# Mutating a minibinder against RimM

The target is the PRC barrel domain of ribosome maturation factor RimM from Lactobacillus delbrueckii subsp. bulgaricus.

Target sequence: DGVYYYRELLGCKVLDDESGEEIGELTDIEAPGANDIWEVTDKNGKSFWLPYIPQVVKSVDIDKKEVRVELMEGL

Starting minibinder: SKKAEIMALVKEIRAKLAEFEKKMKAKGLEKDKKLKARFKKLDKREKRAQGLLWEELLIGDDSPEAQARLAKLLSDFESLRKDVNDLLAEVN

Predicted structure:
């Protein structure tokens, strides 16, 4: 249903939905408004935030600790 | 529009953050933990604000509520620009 505890989400491997490439790890979640935003941190320690909306977060697999996302090109 | 203004600020801020990193290296300051920490905080602030911008670009509408969120984002990016300018001045 798309409702998860933060501890279930934190630490999930974040994968590009199209390629399957590992983008990073889900390292923080904030709820600044209607939709949560997620911080993804790559292996180099660089991070970015993405919104938890269906256009971006395509699937969440708590058992495998994997999240698949579609990133906007050019940001 | 507010979206266009914010996009221009994003481009300007990213360019200045890149300039800051270049000047840090050129002046032998890459070991300065205080400057690096300030850079990291600003970089994270800007990228967090970009996450909110992503939301508005993808699902935002023309409602007064959406315009208020964009006004807040514009203010946040304007504040970021000011702080980034202050940081860049430390290495000029």
């Amino acid at each position: 249903d798309g409702v998860y505890y933060y501890r279930e989400l934190l630490g999930c491997k974040v994968l590009d939905d199209e390629s399957g490439e590992e983008i990073g790890e889900l390292t923080d979640i904030e709820a600044p408004g209607a939709n949560d935003i997620w911080e993804v941190t790559d292996k180099n320690g660089k991070s970015f935030w993405l919104p938890y909306i269906p256009q971006v977060v395509k699937s969440v697999d708590i058992d495998k600790k994997e999240v698949r996302v579609e990133l906007m090109e050019g940001l | 529009s507010k979206k266009a203004e914010i996009m221009a600020l994003v481009k300007e801020i990213r360019a200045k953050l890149a300039e800051f990193e270049k000047k840090m290296k050129a002046k032998g300051l890459e070991k300065d933990k205080k400057l690096k920490a300030r850079f990291k905080k600003l970089d994270k602030r800007e990228k967090r604000a970009q996450g909110l911008l992503w939301e508005e670009l993808l699902i935002g509408d023309d409602s007064p509520e959406a315009q208020a969120r964009l006004a807040k984002l514009l203010s946040d990016f304007e504040s970021l620009r000011k702080d980034v300018n202050d940081l860049l001045a430390e290495v000029n």

All structures and binding outcomes here are predictions, untested by experiment.

1. Trp54Ser, in the binder's second helix, is predicted to impair binding. In the starting design, the tryptophan lies against a hydrophobic patch formed by the target's Leu50, Pro51, Val56, Leu71, Met72 and Leu75. A small, polar serine probably cannot cover that surface, though this variant yields no reliable pose. The starting design remains the parent, the best design so far and the base for the next variant.

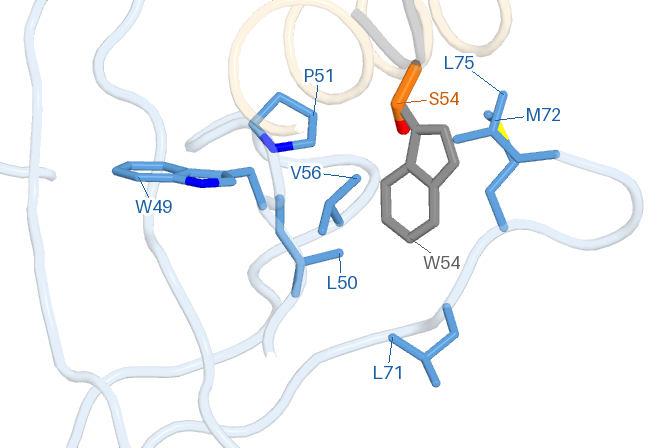
Trp54Ser beside target Leu50, Pro51 and Met72, with the old side chain gray, the new one orange and target residues blue. In every panel, a dashed line is a polar contact in that particular model; the discussion ignores those that don't recur across predictions.

2. Leu52Met and Trp54Phe together are predicted to impair binding, so the parent stays. Its Leu52 rests on target Pro32 and Ile37. Both mutations preserve hydrophobic character, which hints that shape matters too, but the complex is too uncertain to show what either does.

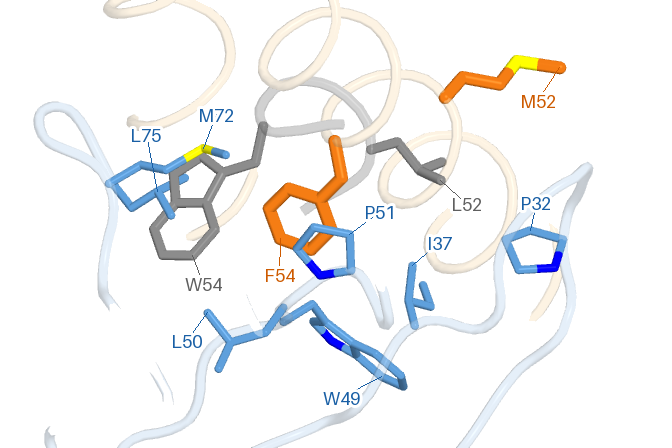
Leu52Met and Trp54Phe near target Pro32, Ile37, Pro51 and Met72.

3. Leu58Phe is predicted to impair binding and is dropped. The leucine, late in the second helix, touches target Ile53 and Met72. A rigid aromatic ring may fit less easily there, although no dependable pose confirms it.

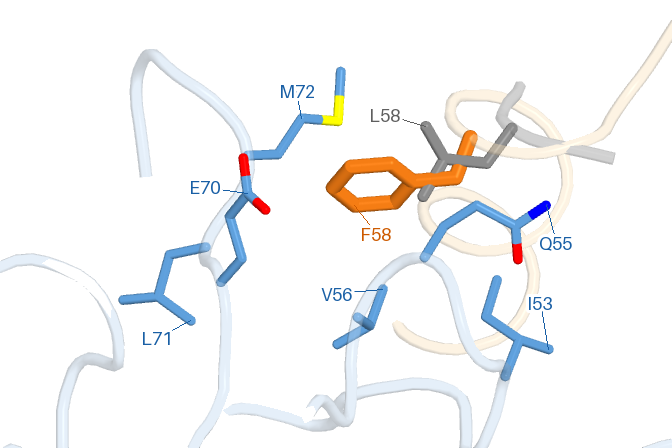
Leu58Phe with target Ile53, Gln55 and Met72.

4. The prediction for Arg48Asn is impaired binding, and the arginine stays. From the second helix it forms a salt bridge with target Glu30 and lies along Ile37 and Trp49. Asparagine is shorter and neutral, so it plausibly gives up both reach and charge pairing; its own placement is uncertain.

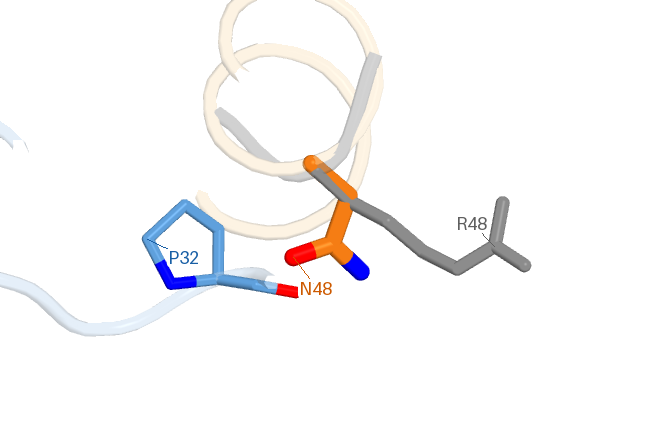
Arg48Asn near target Pro32, with the old binder laid onto the new pose.

5. Leu58Met with Ile59Gln leaves predicted binding about the same, and the parent is retained. Binder Ile59, in the loop after the second helix, contacts target Ile53 and Gln55, while Leu58 meets Ile53 and Met72. Neither original side chain seems essential, a tentative reading because the variant cannot be placed confidently.

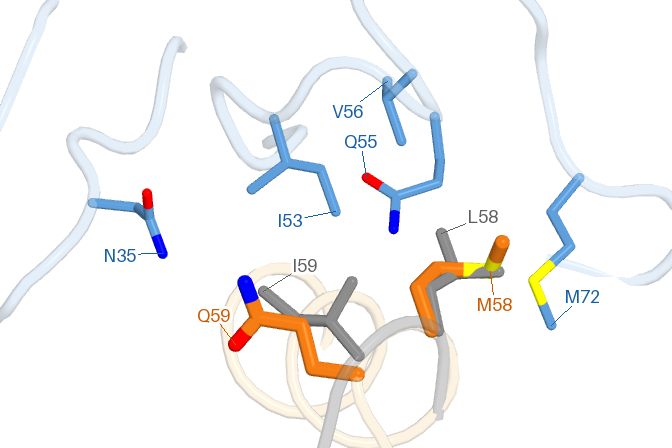
Leu58Met and Ile59Gln beside target Ile53, Gln55 and Met72.

6. Gln50Phe is predicted to improve binding greatly. The glutamine, on the second helix, only grazes target Leu75, whereas phenylalanine settles against both Met72 and Leu75. It probably extends the hydrophobic cover that binder Trp54 gives this patch. Trp54 also picks up target Phe48, while binder Leu58 leaves Met72 and Arg48 loses its packing against target Glu30. This variant becomes the parent.

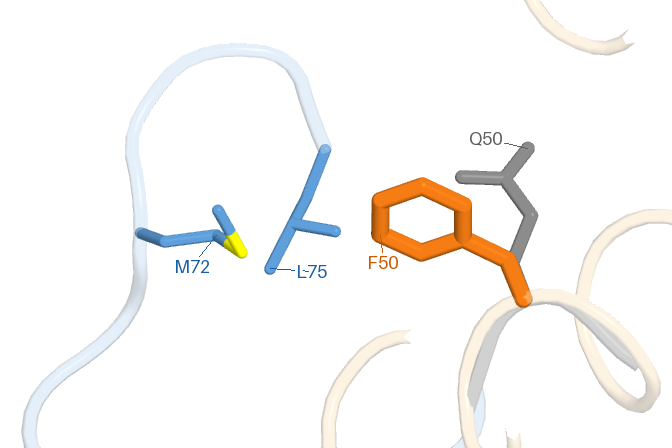
Gln50Phe with target Met72 and Leu75.

7. Combining Trp54Tyr with Glu55Leu is predicted to impair binding, and neither is kept. Tyrosine hydrogen bonds to the backbone of target Met72 but loses the tryptophan's contacts with Phe48 and Leu71. Next along the helix, leucine gives up the glutamate's hydrogen bond to target Asn35 and adds contact with Ile53. This pair alone cannot show which trade is costly.

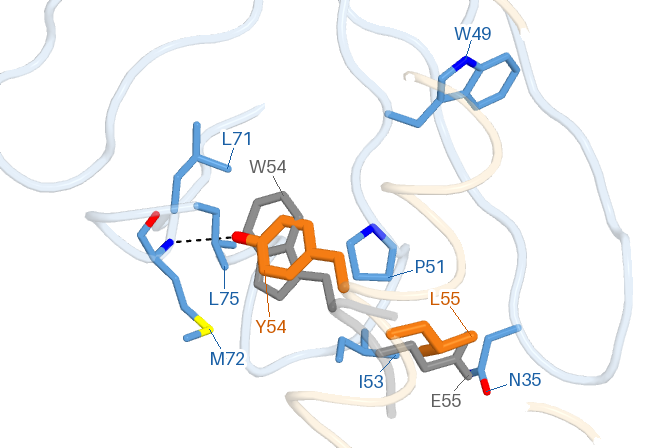
Trp54Tyr and Glu55Leu among target Asn35, Ile53, Leu71 and Met72.

8. Alone, Trp54Tyr is predicted to impair binding severely, so the tryptophan stays. The backbone hydrogen bond to target Met72 appears again, but contacts with Phe48, Val56 and Leu71 go, and binder Phe50 loses Met72. A new hydrogen bond apparently cannot replace the broad indole ring. The milder result in variant 7 suggests that Glu55Leu offsets some of the damage.

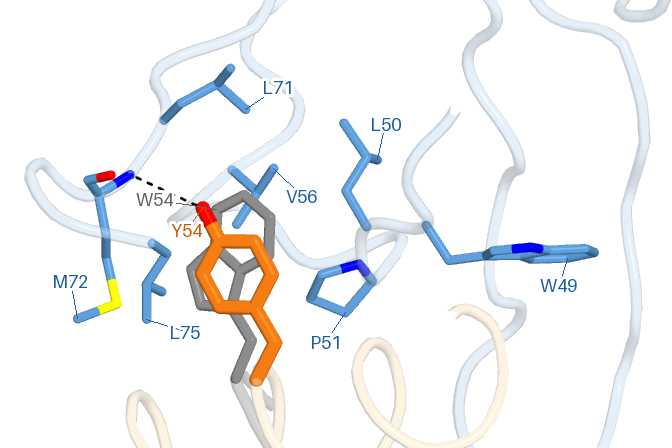
Trp54Tyr beside target Val56, Leu71 and Met72.

9. Lys44His plus Leu52Ile is predicted to improve binding slightly, and both carry forward. On the second helix, the parent's Lys44 only brushes target Glu39 and Ser47, while histidine sits against Trp49. Isoleucine keeps the leucine's partners, target Pro32 and Ile37. Elsewhere, binder Arg48, Glu55 and Ile59 gain packing against target Glu30, Ile53 and Gln55, respectively. Either mutation could account for the small gain.

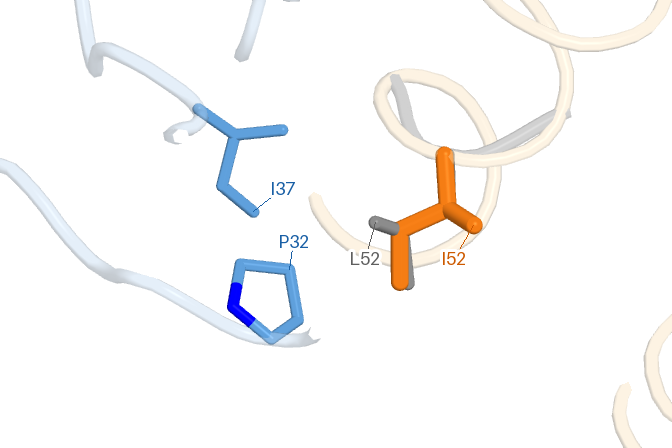
Leu52Ile with target Pro32 and Ile37.

10. Impaired binding is predicted for Ile52Leu with Glu55Gln, leaving the parent unchanged. Leucine still meets target Pro32 and Ile37. Glutamine retains the hydrogen bond to target Asn35 and contact with Pro51, but no longer packs against Asn35 or Ile53. That looser fit may contribute, though the two mutations are not separated here.

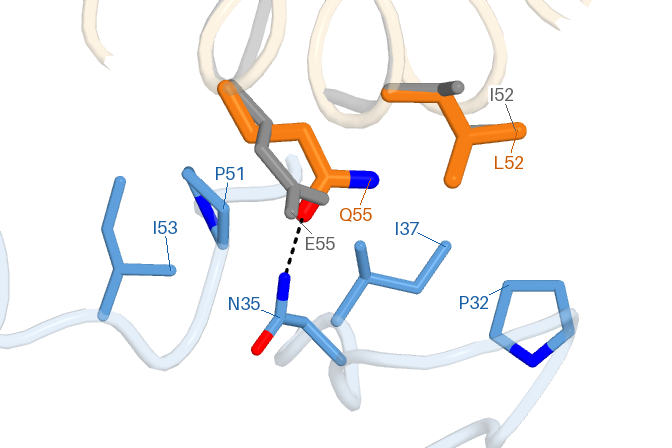
Ile52Leu and Glu55Gln near target Pro32, Asn35, Ile37 and Pro51.

11. Lys47Val and Arg48Tyr are predicted to impair binding sharply and are discarded. In the parent, Lys47 lies against target Phe48, and Arg48 pairs with Glu30 while touching Ile37 and Trp49. Removing two long, positive side chains near an acidic residue is a plausible cause, but there is no trustworthy pose to inspect.

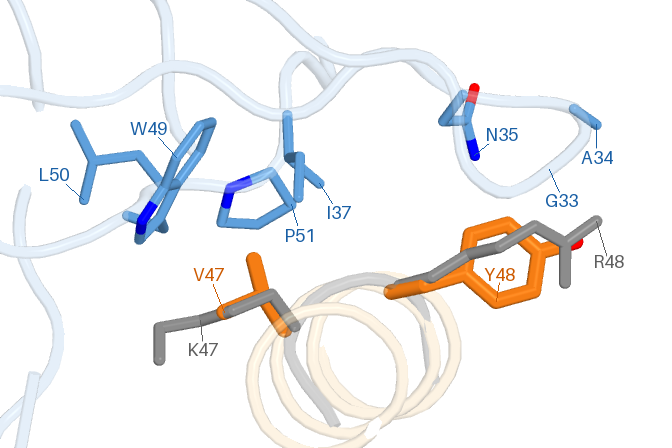
Lys47Val and Arg48Tyr near target Asn35, Ile37 and Trp49, with the old binder laid onto the new pose.

12. His44Lys with Lys47Gly is predicted to impair binding greatly, so the parent stands. Lysine at 44 keeps target Trp49 and even adds salt bridges to Asp28 and Glu30. Glycine, however, loses target Phe48, and binder Glu55 and Leu58 both come away from Ile53. Lost packing, perhaps with glycine's tendency to loosen helices, seems to outweigh the new charge pairs.

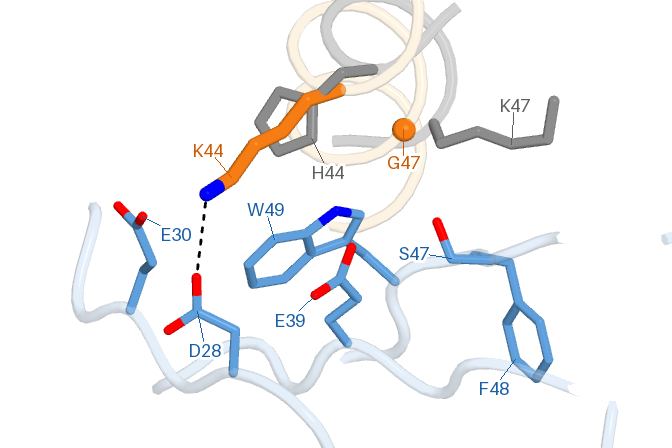
His44Lys and Lys47Gly with target Asp28, Glu30, Phe48 and Trp49.

13. Glu55Ser and Ile59Ser are predicted to improve binding, giving a new parent. Ser55 preserves the hydrogen bond to target Asn35 and the contacts with Pro51 and Ile53. Ser59 has no lasting partner, giving up Ile53 and Gln55, and binder Leu58 also leaves Ile53. These contacts do not explain the gain. Removing a negative charge near an acidic target might help, but neither mutation is tested alone.

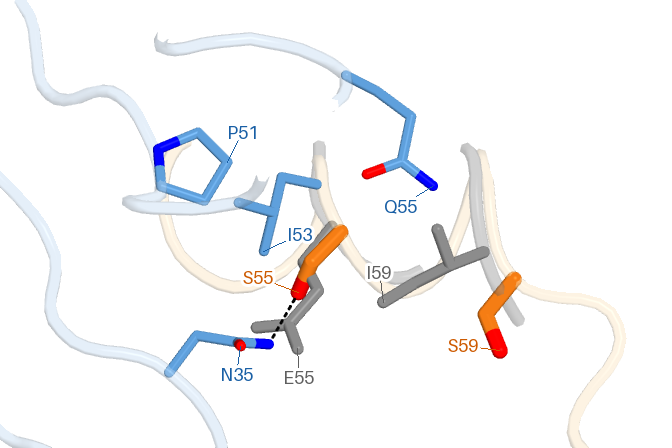
Glu55Ser and Ile59Ser beside target Asn35, Pro51, Ile53 and Gln55.

14. Together, Arg14Leu and Arg48His are predicted to impair binding and are set aside. In the first helix, leucine loses the arginine's faint contact with target Gly74 and Leu75. His48 still touches target Glu30 and Trp49, but a hydrogen bond replaces the salt bridge. The pose also shifts, bringing binder Leu58 to target Ile53 and Arg69 to Gly33, while binder His44, Phe50 and Ile52 lose Trp49, Leu75 and Ile37, respectively. Both the missing charge pair and the shift may matter.

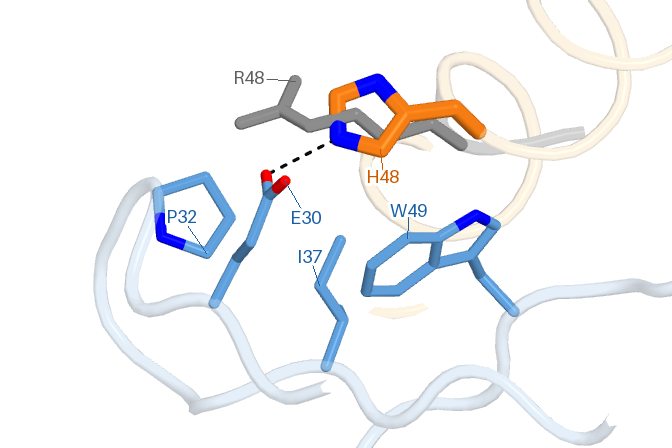
Arg48His among target Glu30, Pro32, Ile37 and Trp49.

15. For Lys47Asp with Arg48Tyr, the prediction is heavily impaired binding, and the parent is kept. Aspartate still touches target Phe48, while tyrosine hydrogen bonds to Glu30 and spreads over Pro32, Ile37 and Trp49. Binder Asp43 gains a salt bridge to target Lys46, but the one to Glu30 is gone, and binder Ile52 and Ser55 lose Ile37 and Pro51, respectively. A more negative helix probably suits this region poorly.

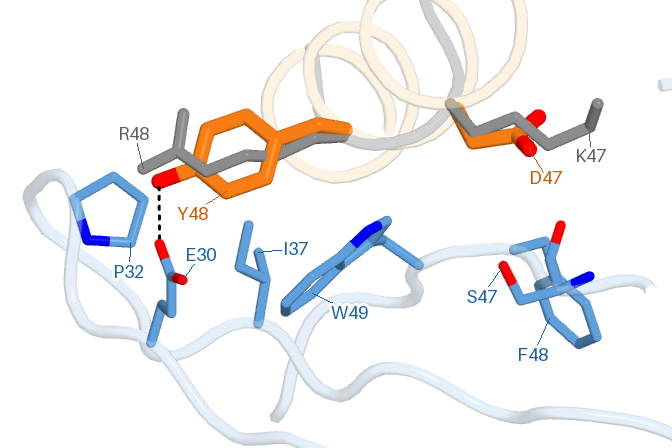
Lys47Asp and Arg48Tyr with target Glu30, Ile37, Phe48 and Trp49.

16. His44Val is predicted to impair binding, so the histidine remains. Its ring both packs against and hydrogen bonds to target Trp49, whereas valine finds no stable contact and is probably too short. A new hydrogen bond from binder Arg14 to the backbone of target Gly74 evidently does not compensate.

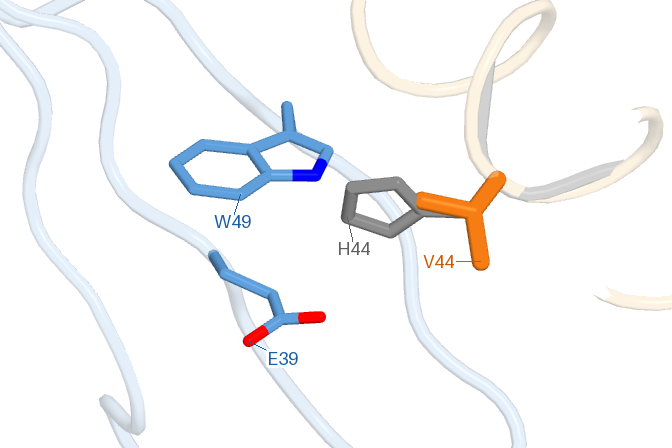
His44Val near target Glu39 and Trp49.

17. Ile52Leu by itself is predicted to impair binding and is not adopted. Leucine holds target Ile37 but loses Pro32, and binder His44 no longer packs against Trp49. In line with variants 9 and 10, isoleucine's branching near the backbone seems to suit this site better.

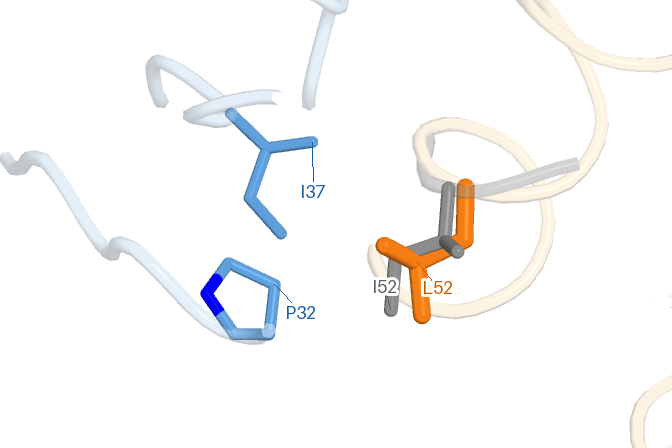
Ile52Leu beside target Pro32 and Ile37.

The best design overall is variant 13, carrying Lys44His, Gln50Phe, Leu52Ile, Glu55Ser and Ile59Ser. It is predicted to bind far better than the starting design, with moderate confidence in the modelled interface.

Final sequence: SKKAEIMALVKEIRAKLAEFEKKMKAKGLEKDKKLKARFKKLDHREKRAFGILWSELLSGDDSPEAQARLAKLLSDFESLRKDVNDLLAEVN

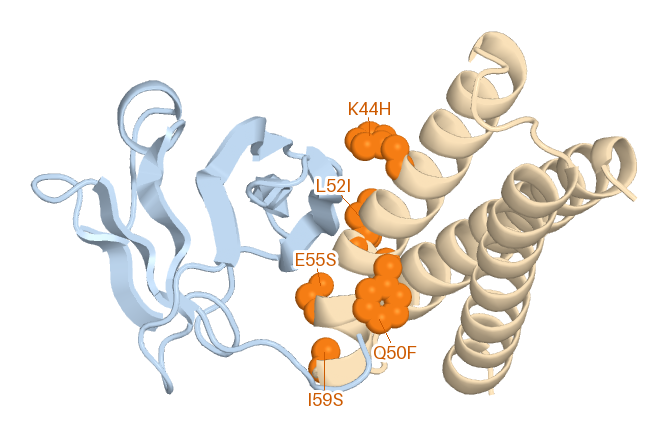
The final complex, with the target pale blue, the binder pale orange and side chains that differ from the start as orange spheres.

Against this target, the predictions favor a second helix that presents large aromatic side chains to the hydrophobic patch. Binder Trp54 covers target Leu50, Pro51, Val56, Leu71, Met72 and Leu75, with Phe50 joining it on Leu75. They also favor arginine at binder position 48 to pair with target Glu30, histidine at 44 against Trp49, and isoleucine at 52 over Pro32 and Ile37. Support for lysine at 47 against target Phe48, serine at 55 bonded to Asn35, and serine at 59 comes only from paired mutations.

The predictions argue against shrinking binder Trp54, placing valine at 44, leucine at 52 or phenylalanine at 58, and removing the positive side chains at 47 and 48. They also suggest that an extra hydrogen bond or salt bridge is a poor trade when it costs established packing.